# Sequence changes in a minibinder against a putative pterin-4-alpha-carbinolamine dehydratase

The target is a putative pterin-4-alpha-carbinolamine dehydratase from Actinomycetes.

Target sequence: MADPKQTLTPEQIADAGLTGWHQEDETLTARFDTGDFATGLAFVNRVGLSAEAANHHPEILLTYPEVTVTLSSHDVGGVTSRDLALAGTVSAHAEELGVTIAAD

Starting binder sequence: GKRIREVTLTYKEKDIRLRISFGDDDYDNPNTLFVTVNDEVLPDPIISVDIELDEEADTVTITAYYLEED

This is the structural model for those sequences.
């Protein structure tokens, strides 16, 4: 089991195979083509509920027609297994709503 | 006693950029929200945010809730 407070190397993050997510310095970011504001708001609600359940919270930018989710573990200043786990959950929410994760 | 202070903003759906993030936990404080609407930072600390979409009017109403200080 990965240490939730240990920062991950770029290689470890890439090995997680999170399609559409990319690392920027100390963050893990993905963009989601939600199409309209109502769909984006529904997506944000699902992400918020999962974040509360995990006690790990992203930064969310809700716009028309896109939602950007940015994850980081601010307590240790980097990307950890907590970020990888929540990223996977966020991607699952997008898939359930028919929302396309944007390519790089 | 404590009271909830409301701040309500209304924007056209196509003109809004809503950023929601969580700040660091403070001693004796619940998780705080930082909310930015079109690059203007709403006063903090925010306890909760309600977002209502009116598809007929093409508007989004954002209501931020705070603890009222005596």
């Amino acid at each position: 089991m990965a240490d939730p407070k240990q920062t991950l190397t770029p290689e470890q993050i890439a090995d997680a195979g999170l399609t559409g997510w990319h690392q920027e310095d100390e963050t893990l970011t993905a963009r989601f083509d939600t199409g309209d504001f109502a769909t984006g708001l529904a997506f944000v609600n699902r992400v918020g509920l999962s974040a509360e359940a995990a006690n790990h919270h992203p930064e969310i930018l809700l716009t028309y027609p896109e939602v950007t989710v940015t994850l980081s573990s601010h307590d240790v200043g980097g990307v950890t297994s907590r970020d990888l786990a929540l990223a996977g959950t966020v991607s699952a929410h997008a898939e359930e709503l028919g929302v396309t994760i944007a390519a790089d | 006693g404590k009271r909830i202070r409301e701040v309500t903003l209304t924007y056209k759906e196509k003109d809004i950029r809503l950023r929601i993030s969580f700040g660091d936990d403070d001693y004796d404080n619940p998780n705080t929200l930082f909310v930015t609407v079109n690059d203007e930072v709403l006063p903090d600390p925010i306890i909760s945010v309600d977002i209502e979409l009116d598809e007929e009017a093409d508007t989004v109403t954002i209501t931020a809730y705070y603890l009222e200080e005596d």

All structures and binding effects described here are computed estimates that await experimental confirmation.

## 1. E13L/I16H

After E13L/I16H, the binder is predicted to hold the target far more loosely than the starting sequence does. Binder loop residues E13 and I16 both originally rest against F37, in a target helix. The mutant cannot be placed reliably on the target, so its contacts are unknown. A polar histidine may cover the phenyl ring less well than isoleucine, but the effects of the two changes cannot be separated. The starting design remains the parent sequence.

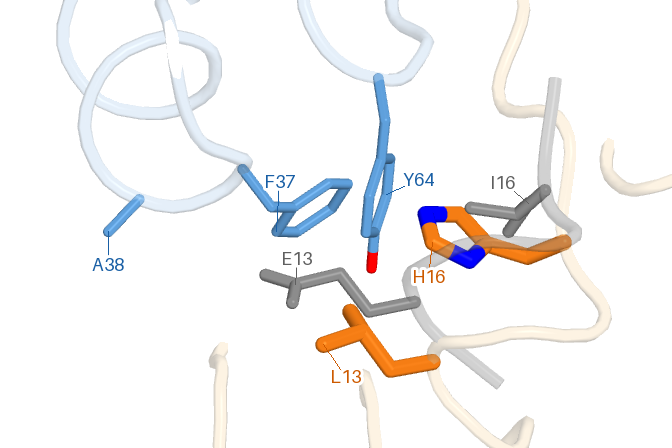
E13L/I16H near target F37, A38 and Y64, with old side chains in gray, new ones in orange and target residues in blue. These views use one predicted model apiece and draw its polar contacts as dashes; the discussion ignores those that don't recur across predictions.

## 2. I16H/V60Y

With I16H/V60Y introduced, the predicted affinity falls sharply. Binder V60, on strand 5, normally joins I16 against target F37, and this mutant also lacks a dependable bound model. Added polarity at position 16 or added bulk at position 60 could disrupt this hydrophobic cluster. I16H is common to both mutants so far, which makes it a suspect without isolating its effect. Neither change is kept.

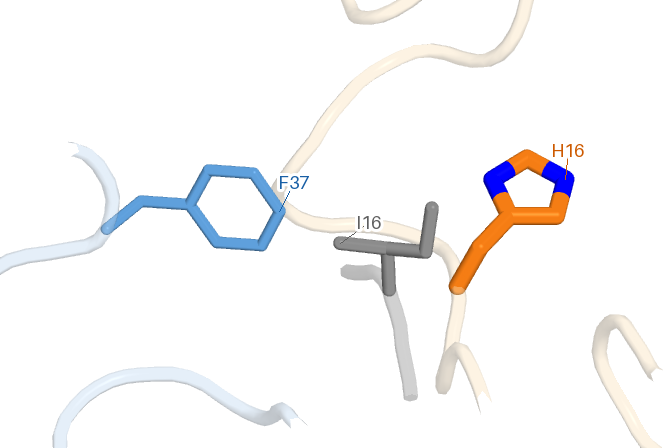
The I16H change beside target F37.

## 3. E13A

The computed effect of E13A on binding is positive. Whereas the glutamate lies against target F37, the alanine touches target Y64, and binder I51 on strand 4 gains contact with F37. A small nonpolar side chain may let the binder settle more closely against this aromatic patch in the current background. E13A enters the parent sequence.

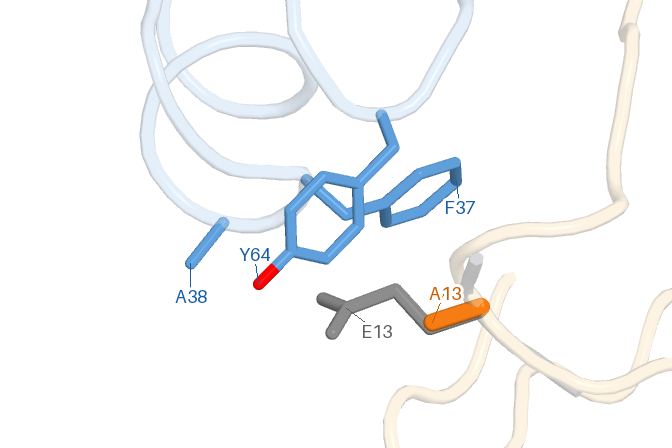
E13A with target F37, A38 and Y64.

## 4. F22P

The F22P mutant's modelled grip on the target is far tighter than before. Binder F22, on strand 2, packs against target H57, while the proline only grazes H57 and P58. The gains appear in the binder loop that follows: Y27 now hydrogen-bonds with target H57, including backbone to backbone, and D28 hydrogen-bonds to target H56. Removing the large ring and restricting the backbone with proline may together guide this loop onto the target. F22P is carried forward.

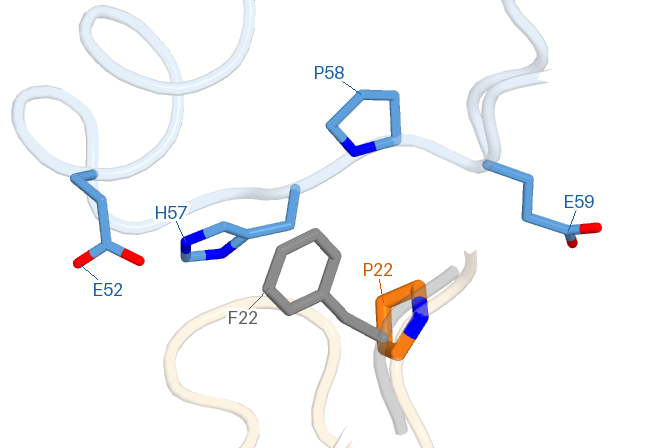
F22P with target E52, H57, P58 and E59.

## 5. L33Y

After L33Y, the binder is expected to hold on about as tightly as the parent sequence does. Binder L33, on strand 3, has no persistent target contact, and the longer tyrosine just reaches target E52. Binder S21 gains a hydrogen bond to target E59 and binder P22 settles against target P58, without a net predicted benefit. Position 33 appears peripheral, and leucine stays.

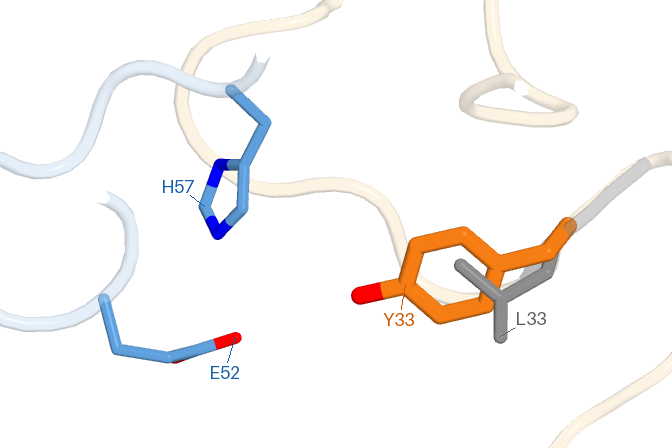
L33Y with target E52 and H57.

## 6. R19I

With R19I introduced, the computed affinity holds steady. In the parent sequence, R19 on binder strand 2 lies against target L61. Isoleucine contacts both L61 and E59, and binder R17 also gains contact with L61. A branched hydrocarbon can plausibly stand in for the aliphatic stem of arginine, so the positive charge seems dispensable here. The change is not adopted.

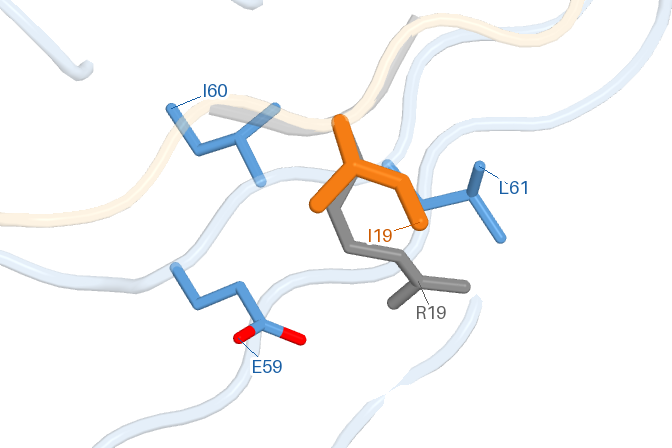
R19I with target E59, I60 and L61.

## 7. L18V

The predicted effect of L18V on binding is neutral. Binder L18, on strand 2, hydrogen-bonds backbone to backbone with L62 in a target strand and also packs against it. The shorter valine loses the packing but preserves the backbone bond. Valine is well suited to strands, and the result suggests that the pairing matters more than the extra reach of leucine. The parent sequence retains L18.

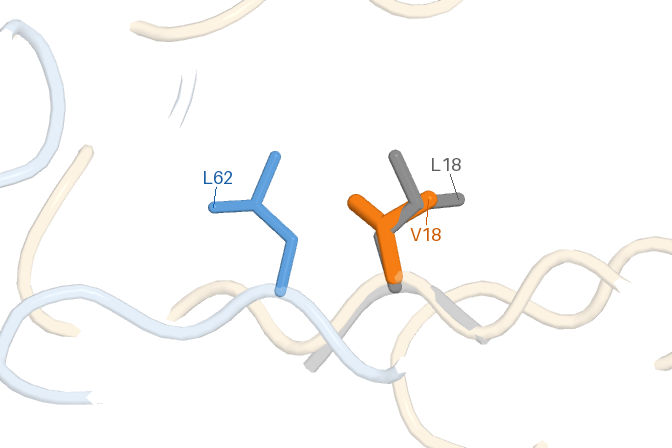
L18V beside target L62.

## 8. S21K/P45G

The S21K/P45G mutant's grip is predicted to be tighter than before. On binder strand 2, lysine rests against target E59 as serine does, while binder loop position 45 has no lasting target contact as either proline or glycine. Binder R17 gains contact with target L61. Lysine may complement the negative charge of E59, although no salt bridge between them is seen, and glycine may relax its loop. Neither change can be credited alone, and both enter the parent sequence.

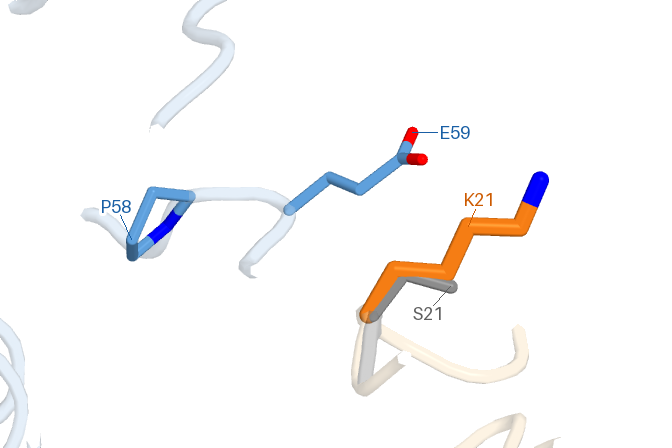
The S21K change with target P58 and E59.

## 9. Y27L

After Y27L, the modelled binder holds the target much more loosely than the parent sequence does. Binder Y27 makes backbone hydrogen bonds with target H57, and it both packs against and hydrogen-bonds to target H74. Leucine keeps only a glancing contact with H74. The bond from binder D28 to target H56 also disappears, as does the contact of binder P30 with target H57. The aromatic ring and hydroxyl of tyrosine probably anchor the loop in a way that hydrophobicity alone cannot. Y27 is retained.

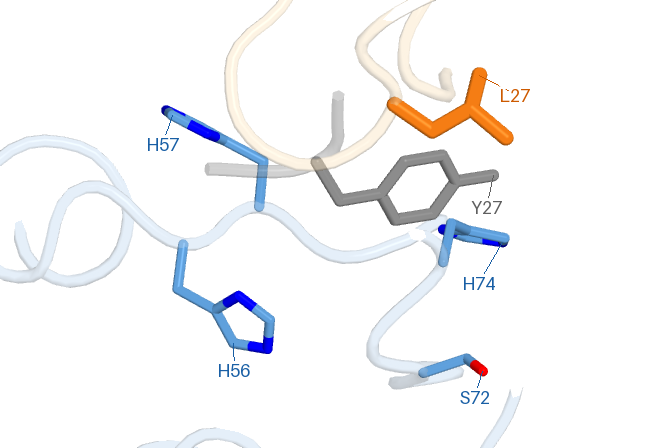
Y27L with target H56, H57, S72 and H74.

## 10. K21N/Y27T

With K21N/Y27T introduced, the predicted affinity drops steeply. Binder N21 still touches target E59, but T27 keeps none of the tyrosine's contacts with target H57 and H74. Binder D28 loses its hydrogen bonds to target H56 and H57, while binder P22 now lies against H57. Release of the loop is the likelier cause, given the result for Y27L, although loss of the lysine may contribute. Both changes are discarded.

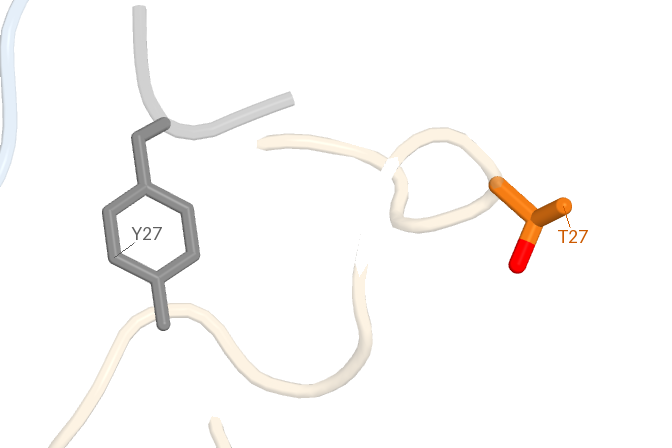
The Y27T change, with the old binder superimposed on the new pose and no target residue near enough to draw.

## 11. P22T

The computed effect of P22T on binding is strongly negative. Threonine packs against target H57, which proline only brushes, but binder D28 loses its backbone hydrogen bond to H57. Phenylalanine and threonine thus both make more direct contact with H57 than proline and both fare much worse. This suggests that proline acts by shaping the backbone ahead of the loop, and that smaller size is not enough. P22 stays.

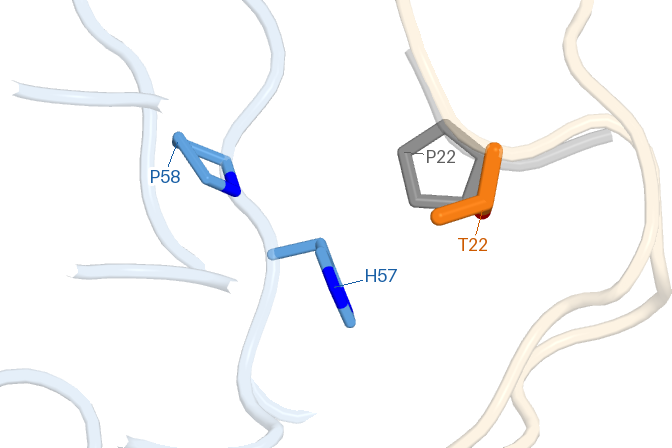
P22T with target H57 and P58.

## 12. A13E

The A13E mutant's predicted grip is no tighter or looser than before. The restored glutamate keeps the alanine's contact with target Y64 and also reaches F37, while binder R17 loses contact with target L61. The advantage of alanine in mutant 3 therefore seems to depend on the background, perhaps mattering less once the Y27 loop is engaged. The parent sequence keeps A13.

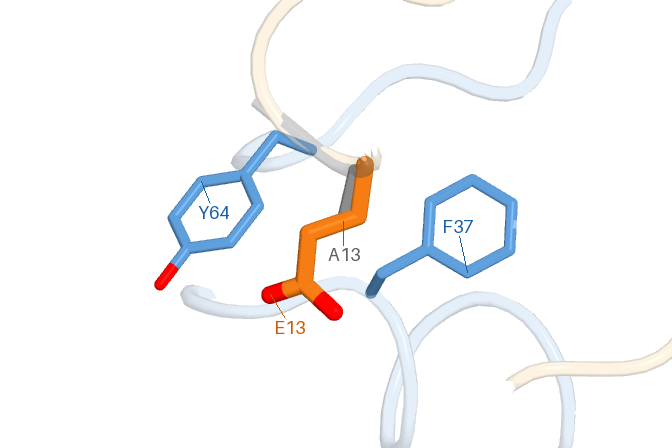
A13E with target F37 and Y64.

## 13. V60M

After V60M, the binder is predicted to hold on far more loosely than the parent sequence does. Methionine preserves the valine's contact with target F37 and extends to L62, but the surrounding contacts shift. Binder A13 and K14 leave target Y64, A13 moves onto F37, and binder I51 loses F37. The longer side chain probably crowds the cluster, a reading also consistent with the mutant containing V60Y. Valine is retained.

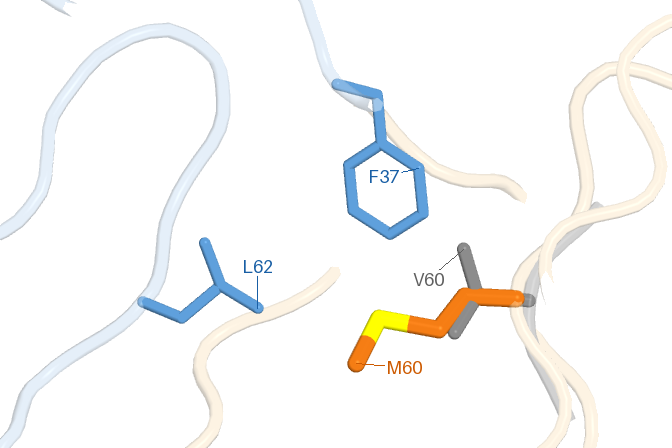
V60M with target F37 and L62.

## 14. D28Q

With D28Q introduced, the modelled affinity falls. Binder loop residue D28 hydrogen-bonds to target H56, makes a backbone hydrogen bond with H57 and forms a salt bridge with R82, although it lies near the like-charged target D75. Glutamine keeps only the H57 bond, and binder Y27 loses its hydrogen bond to target H74. The short, charged aspartate apparently gains more from its partners than it pays in repulsion. D28 stays.

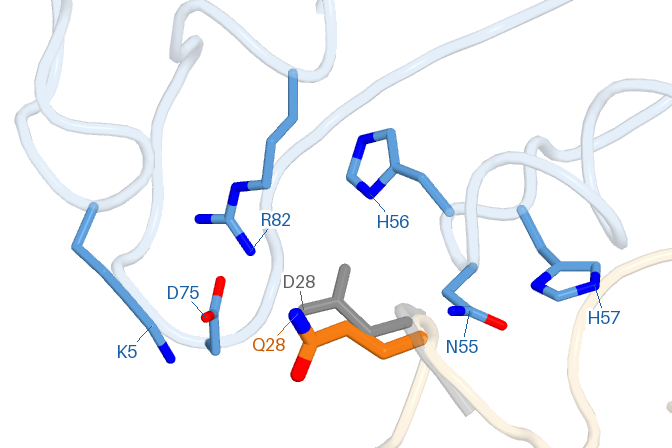
D28Q with target residues including H56, H57, D75 and R82.

## 15. L53W

The predicted effect of L53W on binding is negative. At this position on binder strand 4, leucine and tryptophan both lie against target F37 and A38. Elsewhere, binder R17 loses contact with target L61, but that also happens in the neutral A13E mutant, so the contacts do not explain the decline. The large indole may simply fit the helix less well. The change is not kept.

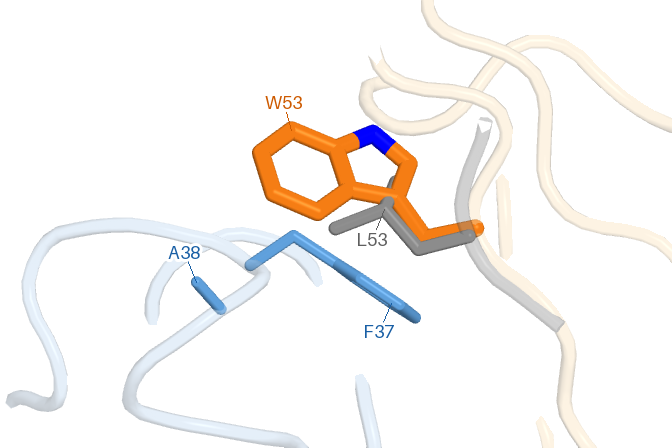
L53W with target F37 and A38.

## 16. Y27K

The Y27K mutant's computed grip is far looser than before. Lysine makes no stable target contact, giving up the tyrosine's interactions with H57 and H74. Binder D28 also loses its bonds to target H56 and H57 and no longer lies near D75. As with leucine and threonine, the loop appears to lose its seating without the tyrosine. The parent sequence is unchanged.

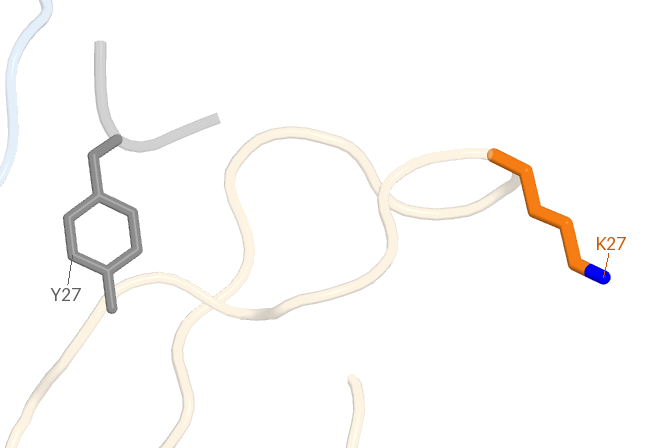
Y27K, with the old binder superimposed on the new pose and no target residue near enough to draw.

## Final design

The best design is mutant 8, which carries E13A/S21K/F22P/P45G relative to the start. It is predicted to bind far better than the starting design, and its interface is modelled with confidence.

Final binder sequence: GKRIREVTLTYKAKDIRLRIKPGDDDYDNPNTLFVTVNDEVLPDGIISVDIELDEEADTVTITAYYLEED

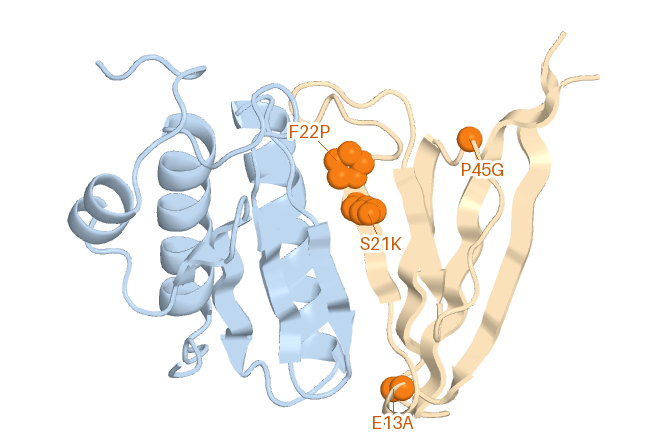
The final complex, with the target in pale blue, the binder in pale orange and side chains that differ from the start as orange spheres.

## What the predictions favor

The predictions favor a binder strand paired with the target's strand, through backbone hydrogen bonds from binder L18 and I20 to target L62 and I60, respectively. Some side chains here can vary: valine is tolerated at position 18 and isoleucine at 19, although R19 forms a salt bridge with target E59 in the final model. The benefit of lysine at position 21 is established only together with P45G.

Around target F37, A38 and L41, the models favor medium-sized aliphatic side chains, supplied by binder I16, I51, L53 and V60. Larger residues at positions 53 and 60 are best avoided, and histidine at 16 is suspect, though never tested alone. Near target Y64, alanine at binder position 13 matches or outperforms glutamate, depending on the background.

At target H56, H57, H74 and R82, the predictions favor a precisely placed binder loop: proline at position 22, apparently to direct the chain, tyrosine at 27 to engage H57 and H74, and aspartate at 28 to reach H56 and R82. Every mutant that replaces one of these residues has weaker predicted binding, so changes that unseat this loop are best avoided even when they add a local contact.